# Designing an antibody Fv against ribosomal protein bS20

The target is bacterial small ribosomal subunit protein bS20: MAHHKSAKKRIRQTERRTEVNRARVSRIRTYVKKVELAIAGGDSAAAQAALQEAQPELMKGAQAGILHKNTASRKVSRLVARVKEMKSLA

The starting Fv, with heavy (HC) and light (LC) chains each numbered sequentially: VH: EVQLVQSGAEVKKPGESLRISCKGSGYTVTNHLISWVRQMPGKGLEWMGRINLNSGKANYSPSFQGHVTLSADKSISTAYLQWSSLKASDTAIYYCARRGVSYDGGFASWGQGTLVTVSS VL: DIQMTQSPSSLSASVGDRVTITCRASQSIRDFVNWYQQKPGKAPKLLIYAADNLQSGVPSRFSGRLSGTDFTLTISSLQPEDFATYYCQQDYSSPYTFGQGTKVEIK

Computed backbone of the complex, before any changes:
Amino acid sequence: MAHHKSAKKRIRQTERRTEVNRARVSRIRTYVKKVELAIAGGDSAAAQAALQEAQPELMKGAQAGILHKNTASRKVSRLVARVKEMKSLA
Amino acid sequence: EVQLVQSGAEVKKPGESLRISCKGSGYTVTNHLISWVRQMPGKGLEWMGRINLNSGKANYSPSFQGHVTLSADKSISTAYLQWSSLKASDTAIYYCARRGVSYDGGFASWGQGTLVTVSS
Amino acid sequence: DIQMTQSPSSLSASVGDRVTITCRASQSIRDFVNWYQQKPGKAPKLLIYAADNLQSGVPSRFSGRLSGTDFTLTISSLQPEDFATYYCQQDYSSPYTFGQGTKVEIK
């Protein structure tokens, strides 16, 4: 009985964590997509603004463990570089 | 999908002027950076510079600064590469290129190339 | 300017061989390296971006790797259609310089 209850509790915790992580991933994708679309559209002000919104969301994902820390750092670094490239010739 | 279509091959003499074009299609061209890349016969690729089609502002590799002019006409989604006085050493294939929609990407889209031949 | 030193300048290999091409940056450029394939008479084709990301539509036998300022392109099992010249490029800072190229010939 104790082992059975412990297994059921662990399953329910895993299901909750999965749902929270799915929502976090979806949110991060939305912010990153907004930066990418602004870059593709060439609107440097919109790209800068979207980047400022996306950076903390990427770092939250890394802190929450849904993105590897190095992956989040690389994405932020590359987004910053692309926005800087666009702005240099705005 | 972005398509880059370049103007046709050119045969010129030293001292002549030339403007070649790179027209984008299949995208909203409010602002993509277009790069130009030279390839001399039998040689590698050389990045020449880039232009913002929207602003008309350009950045040049030091090797090409003062030797070519980049310009744009955003109303027709077209970038230009121009020489005021061609030299025989300008004989090469010239490509235009741009990044893909991915913020991580290199030059995912390339024009077909424009052969420029400069000979006496 | 950041120089990209590519080696070898050419190589010959048999179908099925593992081929490795190396590019070294003259300074730290993090992962801002792209790899291109160019066949005679054609525009370059992007293979790898951000040092180790495979471009869409590129066969999985192509891979990229970075270690410090050393970057490699590997073809795990060379195919007849891989006869081409390969270029690395840095896009860390302007000018976005290319390596000198590596011509791969099939024996």

All structures and outcomes here are predictions, and none comes from a measurement.

Step 1. What does HC His32Ser/Ala58Gly/Ala108Glu do to the starting design? Prediction: binding is improved, and this becomes the parent, the design on which further changes are made. In CDR-H1, HC His32 hydrogen-bonds to the backbone of target Ala40. Serine keeps that link, adds a backbone-to-backbone bond and reaches target Gly41, perhaps because its small size lets the loop approach the helix end. HC position 58 still only grazes target Leu89 and HC position 108 makes no lasting contact, but the three effects are not separated.

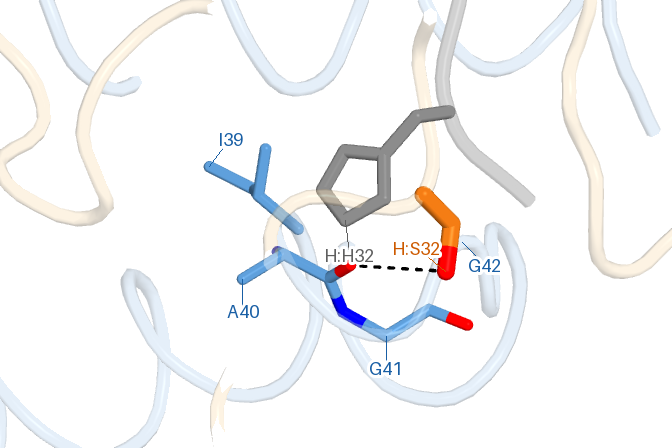
HC His32Ser beside target Ala40, Gly41 and Gly42, with the old side chain gray, the new one orange and target residues blue. These views use one predicted model apiece and draw its polar contacts as dashes; the text follows the consensus of the predictions, so the two can differ.

Step 2. How does HC Lys57Leu/Gly58Tyr with LC Phe32Gln fare? Prediction: a much weaker binder is expected, so the parent stays. In the parent, HC Lys57 lies against target Ser88 and Leu89, and the LC Phe32 ring covers target Arg78, Ala81 and Arg82. Trading that broad surface for a flexible amide may be costly, but the variant cannot be placed reliably, so its contacts are unknown.

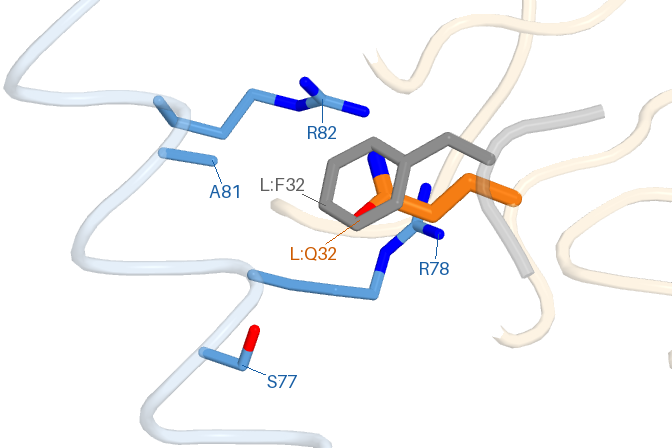
LC Phe32Gln with target Ser77, Arg78, Ala81 and Arg82.

Step 3. What follows from HC Tyr103Pro with LC Asp91Asn/Tyr96Trp? Prediction: binding is greatly reduced. In the parent, HC Tyr103 spans target Val32, Glu36, Lys75, Arg78 and Leu79, LC Asp91 pairs with target Arg78 and Arg82, and LC Tyr96 hydrogen-bonds to target Glu85. The changes remove an aromatic ring, a negative charge and a hydroxyl, respectively. No dependable complex emerges to show which loss matters most.

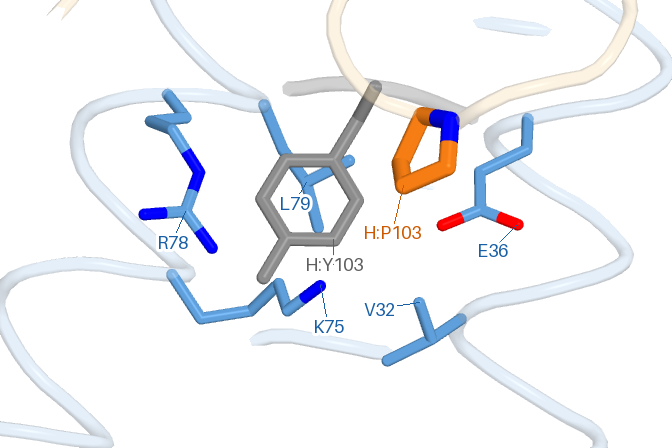
HC Tyr103Pro with target Val32, Glu36, Lys75, Arg78 and Leu79.

Step 4. What is the effect of HC Ser32His/Tyr103Phe/Asp104Glu? Prediction: the modelled interface deteriorates. HC His32 gives up serine's bonds to target Ala40. HC Phe103, lacking the hydroxyl, loses the hydrogen bond to target Lys75 and also the contact with target Val32. HC Glu104 forms a salt bridge to that lysine, which apparently does not make up for the losses.

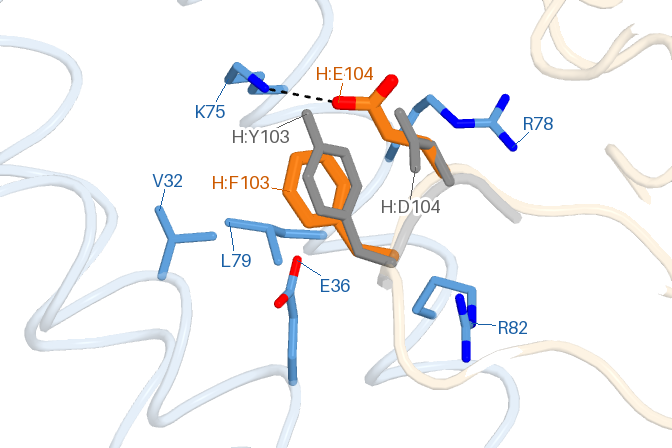
HC Tyr103Phe/Asp104Glu with target Val32, Glu36, Lys75, Arg78, Leu79 and Arg82.

Step 5. How does the parent respond to HC Asn59Arg/Arg99Lys with LC Asp91Glu? Prediction: the set is computed to be unfavorable. HC Arg59 loses asparagine's hydrogen bond to target Ser88, HC Lys99 drops arginine's contacts with target Arg82 and Glu85, and LC Glu91 forms neither of aspartate's salt bridges. The whole binder shifts. Since two of these changes conserve charge, side-chain length and shape probably matter too.

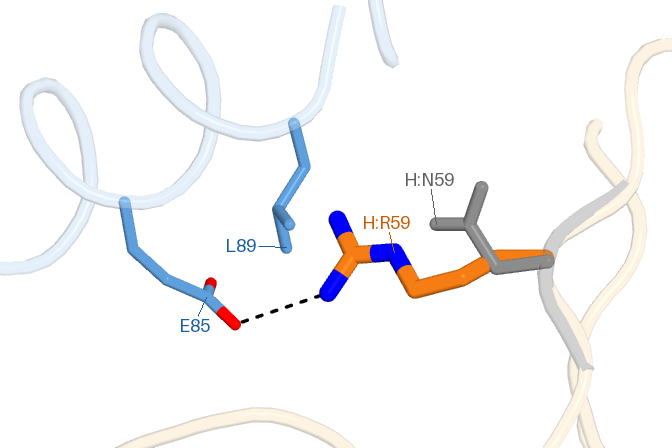
HC Asn59Arg near target Glu85 and Leu89, with the old binder overlaid on the new pose.

Step 6. What happens with HC Tyr103Glu and LC Phe32Asp/Ala50Gly? Prediction: the design is expected to bind far worse. HC Glu103 touches only target Ile39, in place of tyrosine's wide footprint. LC Asp32 gains a salt bridge to target Arg78 but loses the ring's packing, while LC position 50 stays marginal. Acids might seem suited to so basic a surface, yet charge appears to be a poor substitute for these aromatic contacts.

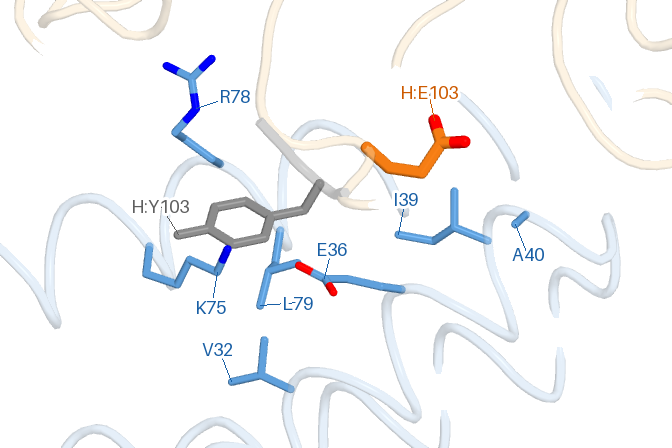
HC Tyr103Glu with target residues including Val32, Glu36, Ile39 and Lys75.

Step 7. What comes of HC Ser55Asn/Arg99Lys with LC Asp31Pro? Prediction: binding is sharply reduced. The parent's LC Asp31 forms salt bridges to target Arg74 and Arg78, HC Ser55 bonds to the backbone of target Leu89, and HC Arg99 pairs with target Glu85. Proline removes a charge and could distort CDR-L1, although that remains a guess without a trustworthy model of the complex.

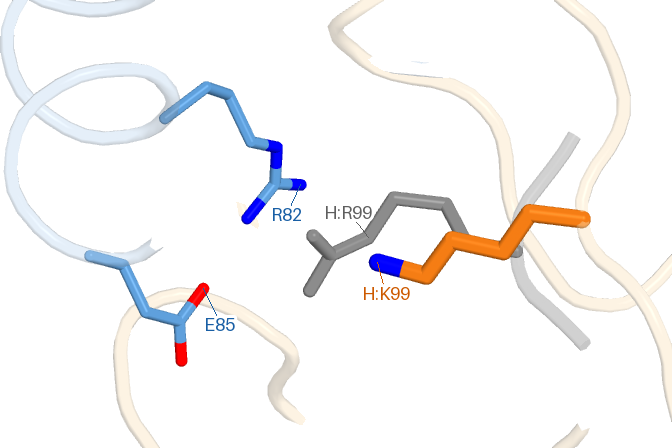
HC Arg99Lys with target Arg82 and Glu85.

Step 8. How does HC Asn52Asp/Ser55Gly/Lys57Leu, all in CDR-H2, compare? Prediction: a weaker binder is expected. HC Asn52 hydrogen-bonds to the target backbone at Gly42 and Leu89, and HC Ser55 also bonds to the latter. All these bonds disappear, plausibly because neither charged aspartate nor glycine offers a side-chain donor. HC Leu57 meets target Ala90 instead of Ser88 and Leu89.

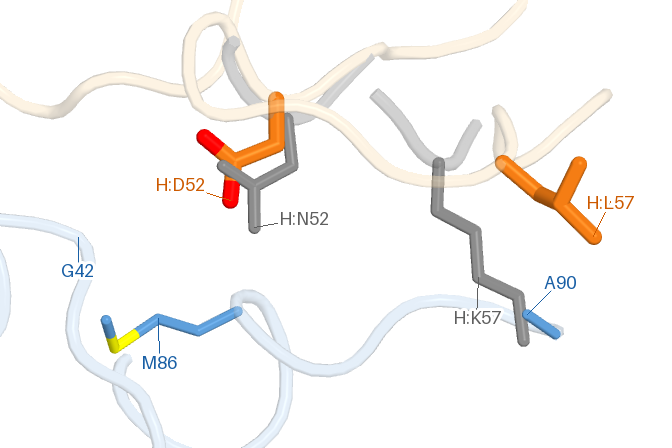
HC Asn52Asp/Lys57Leu near target Gly42, Met86 and Ala90, with the old binder overlaid on the new pose.

Step 9. What do HC Ser102Gln and LC Asp31Ile/Phe32Ile bring? Prediction: the modelled interface deteriorates markedly. LC Ile31 rests against target Arg74 but cannot form aspartate's salt bridges. LC Ile32 retains target Arg78 while losing Ala81 and Arg82. HC position 102 has little contact either way, which suggests that the two branched hydrocarbons fit this arginine-rich helix poorly.

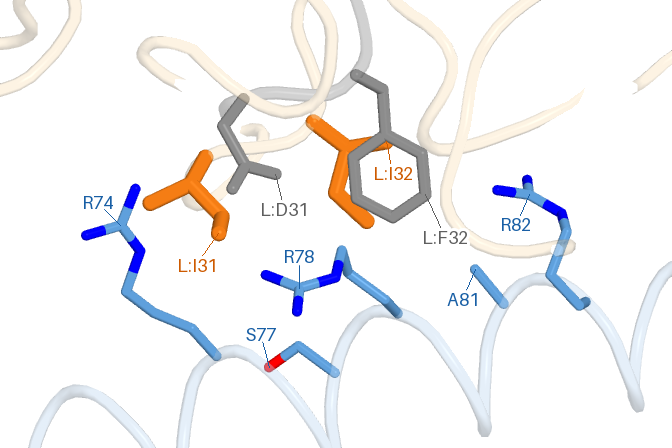
LC Asp31Ile/Phe32Ile with target Arg74, Ser77, Arg78, Ala81 and Arg82.

Step 10. Where does HC Val29Ala/Ser102Asp with LC Tyr96Phe lead? Prediction: binding is reduced. Without its hydroxyl, LC Phe96 cannot hydrogen-bond to target Glu85 and only brushes it. Neither new HC residue holds a target contact. The missing hydroxyl is the most direct explanation, though indirect effects on the HC loops are possible.

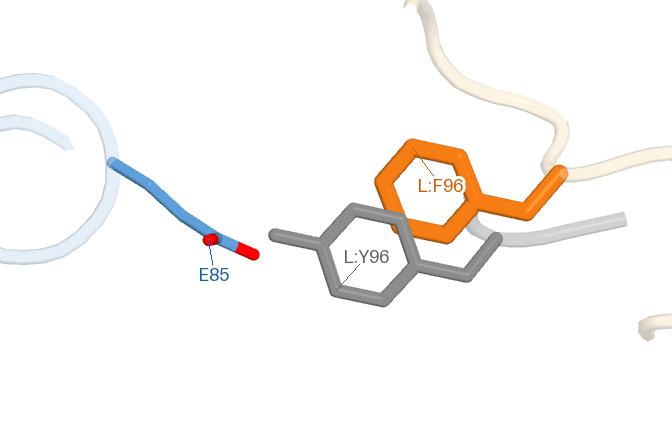
LC Tyr96Phe with target Glu85.

Step 11. What about HC Val29Phe/Asn54Asp with LC Ala50His? Prediction: the combination is computed to be highly unfavorable. LC His50 gains contact with target Arg74 and Arg78, but HC Asp54 loses asparagine's bond to the backbone of target Gly42. Nearby bonds from HC Ser32 and Asn52 go too. The missing amide donor, or the bulk of HC Phe29, which does not engage the target itself, may unsettle this patch.

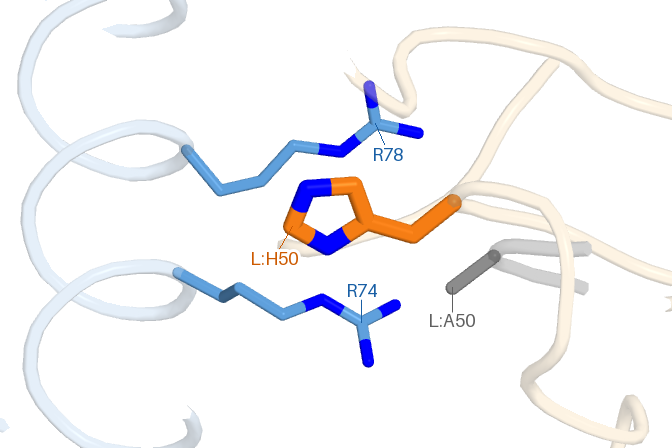
LC Ala50His with target Arg74 and Arg78.

Step 12. How does HC Asn31Ser/Ile34Val/Asp104Glu fare? Prediction: it is expected to be a stronger binder, and replaces the step 1 design as parent. The changed residues' contacts do not explain why: HC position 31 still skims target Ala40, HC position 34 has no lasting contact, and HC Glu104 leans on target Arg78 as aspartate does. Nearby, HC Leu33 gains packing against target Glu85, and HC Ser32 moves a bond from target Gly41 to Gly42, so CDR-H1 may settle differently.

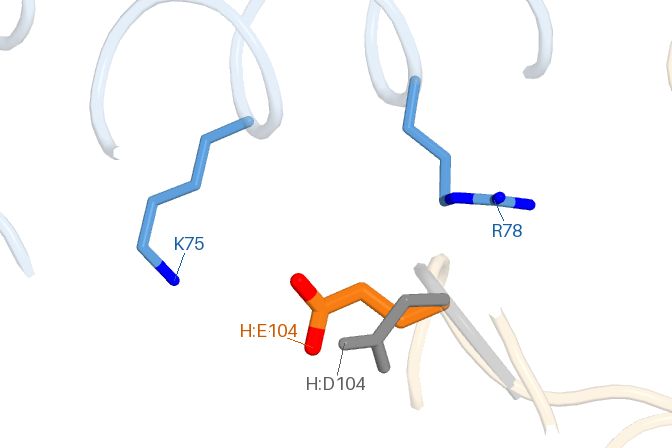
HC Asp104Glu with target Lys75 and Arg78.

Step 13. What does HC Ser32His do alone? Prediction: the design is expected to bind worse. Histidine keeps a hydrogen bond to target Ala40 and lies against target Gly41 and Gly42, but the backbone-to-backbone bond is lost. HC Asn52 and Asn54 also lose contacts with target Gly42. This isolated change supports a role for serine in step 1, probably through a closer backbone approach.

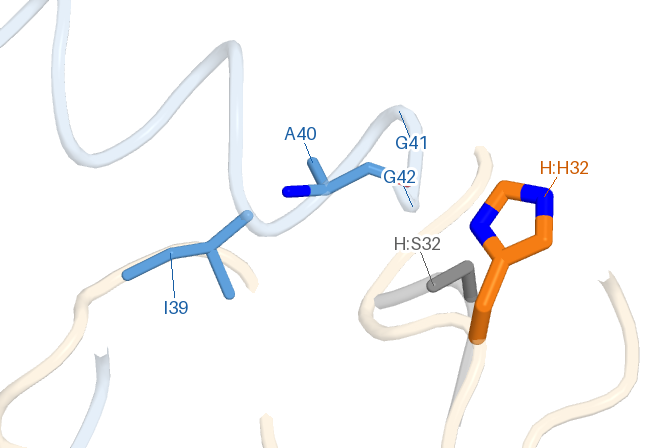
HC Ser32His with target Ile39, Ala40, Gly41 and Gly42.

Step 14. What results from HC Arg50Lys with LC Ala50Tyr/Asp52Glu? Prediction: binding is reduced. HC Lys50 still touches target Leu89 but lacks arginine's salt bridge to target Glu85. LC Glu52 loses aspartate's bridge to target Arg74, and LC Tyr50 trades a backbone bond to that residue for packing against target Arg78. As in step 5, keeping a charge does not guarantee keeping its partner.

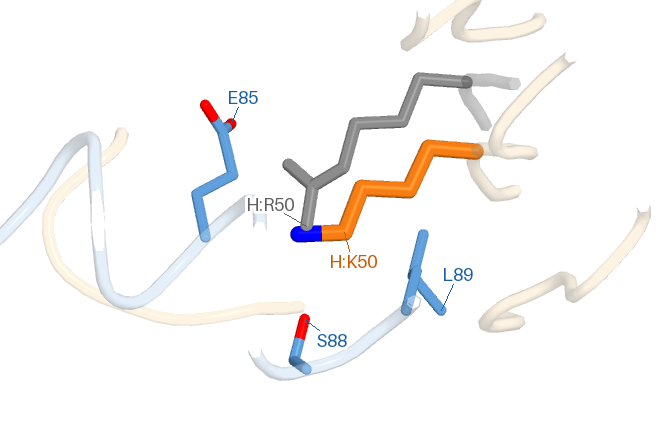
HC Arg50Lys with target Glu85, Ser88 and Leu89.

Step 15. What is the effect of LC Phe32Ile by itself? Prediction: a far weaker binder is expected. Phenylalanine covers target Arg78 and Ala81, whereas isoleucine reaches only the arginine, and neighboring LC Asp31 loses its backbone bond to it. Hydrophobicity alone seems insufficient, and the flat ring probably fits along the helix in a way a branched chain cannot.

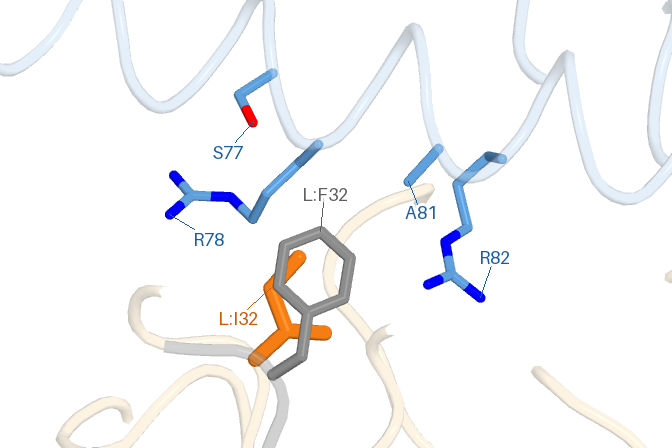
LC Phe32Ile with target Ser77, Arg78, Ala81 and Arg82.

Step 16. How does the parent respond to LC Pro95Leu? Prediction: the modelled interface improves, and this design becomes the parent. Neither residue at this CDR-L3 position holds a target contact, so there is no direct explanation. Elsewhere, HC Asn52 gains packing against target Gly42 and Leu89, while HC Leu33 loses it at target Glu85 and Met86. Releasing proline's backbone constraint may let the surrounding loops adjust.

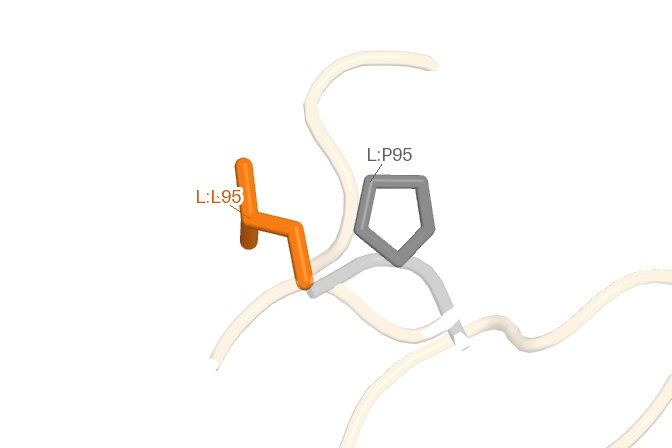
LC Pro95Leu, with no target residue near enough to be drawn.

Step 17. What happens with HC Arg99Glu/Ser102Arg and LC Tyr96Ala? Prediction: binding is greatly reduced. HC Arg99 sits near the like charges of target Arg78 and Arg82, so an acid might seem attractive, but it also lies against the latter. LC Ala96 lacks the ring and hydroxyl that engage target Glu85, and HC Arg102 adds bulk where serine grazes target Glu36. The variant has no reliable binding position, leaving the cause unresolved.

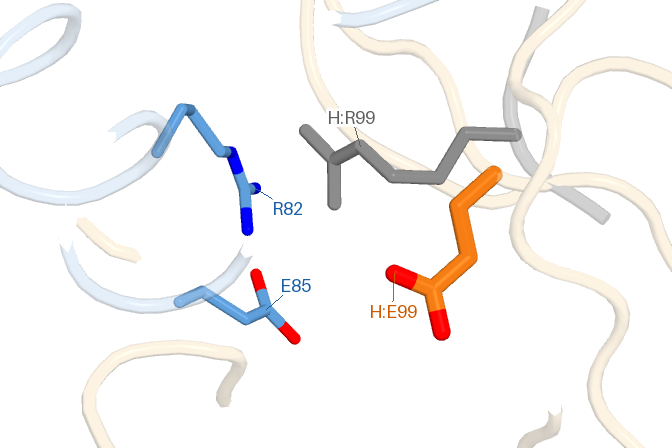
HC Arg99Glu with target Arg82 and Glu85.

Step 18. What does LC Asp91Ser do? Prediction: the change is computed to be strongly unfavorable. Aspartate forms salt bridges with target Arg78 and Arg82, and its backbone bonds to the latter. Neutral serine keeps none of these. Salt bridges gained by HC Arg99 and LC Asp52 do not compensate, suggesting that this arginine pair needs a well-placed negative charge.

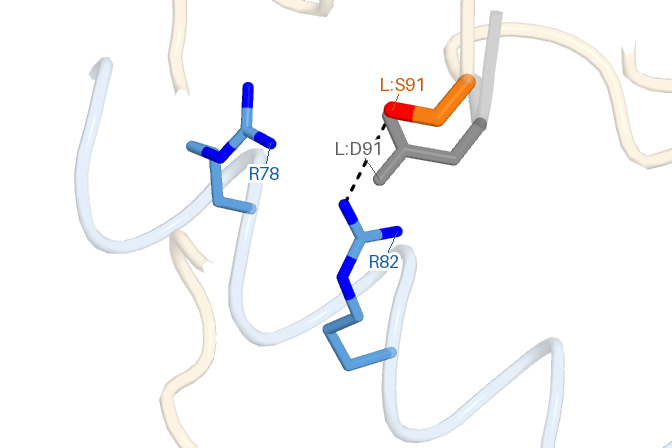
LC Asp91Ser with target Arg78 and Arg82.

The best design overall comes from step 16 and is predicted to bind far better than the start. It carries HC Asn31Ser/His32Ser/Ile34Val/Ala58Gly/Asp104Glu/Ala108Glu and LC Pro95Leu.

Its sequence is: VH: EVQLVQSGAEVKKPGESLRISCKGSGYTVTSSLVSWVRQMPGKGLEWMGRINLNSGKGNYSPSFQGHVTLSADKSISTAYLQWSSLKASDTAIYYCARRGVSYEGGFESWGQGTLVTVSS VL: DIQMTQSPSSLSASVGDRVTITCRASQSIRDFVNWYQQKPGKAPKLLIYAADNLQSGVPSRFSGRLSGTDFTLTISSLQPEDFATYYCQQDYSSLYTFGQGTKVEIK

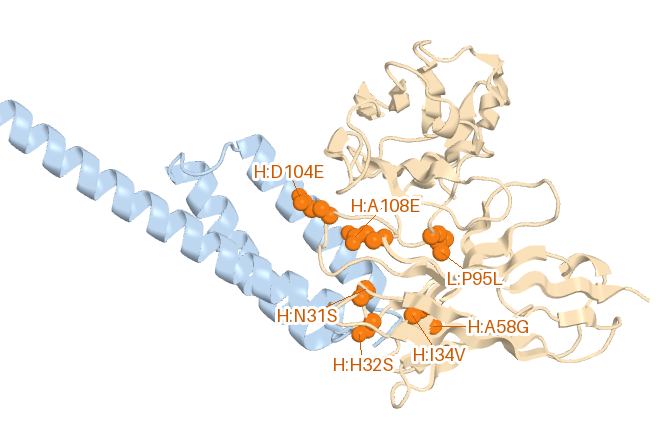
The final complex, with the target pale blue, the binder pale orange and side chains that differ from the start as orange spheres.

Along the target's basic helix, the predictions favor a short acid at LC 91 to pair with target Arg78 and Arg82, and a phenylalanine ring at LC 32 to cover target Arg78 and Ala81. At the helix end around target Ala40, they favor a small serine at HC 32. Single changes support all three preferences, as well as leucine over proline at LC 95, whose benefit appears indirect.

Evidence from combined changes is less specific. It favors tyrosine at HC 103 to span target Val32, Glu36, Lys75 and Leu79, and aspartate at LC 31 beside target Arg78. Target Glu85 is best served by HC Arg50 and the hydroxyl of LC Tyr96, and target Arg82 by packing from HC Arg99. The exposed target backbone at Gly42 and Leu89 suits neutral hydrogen-bonding groups such as HC Asn52, Asn54 and Ser55.

The predictions argue against replacing the contacting aromatic rings with acids or smaller aliphatic residues, putting acids beside the backbone of target Gly42, and assuming that a swap of like charges will preserve a salt bridge.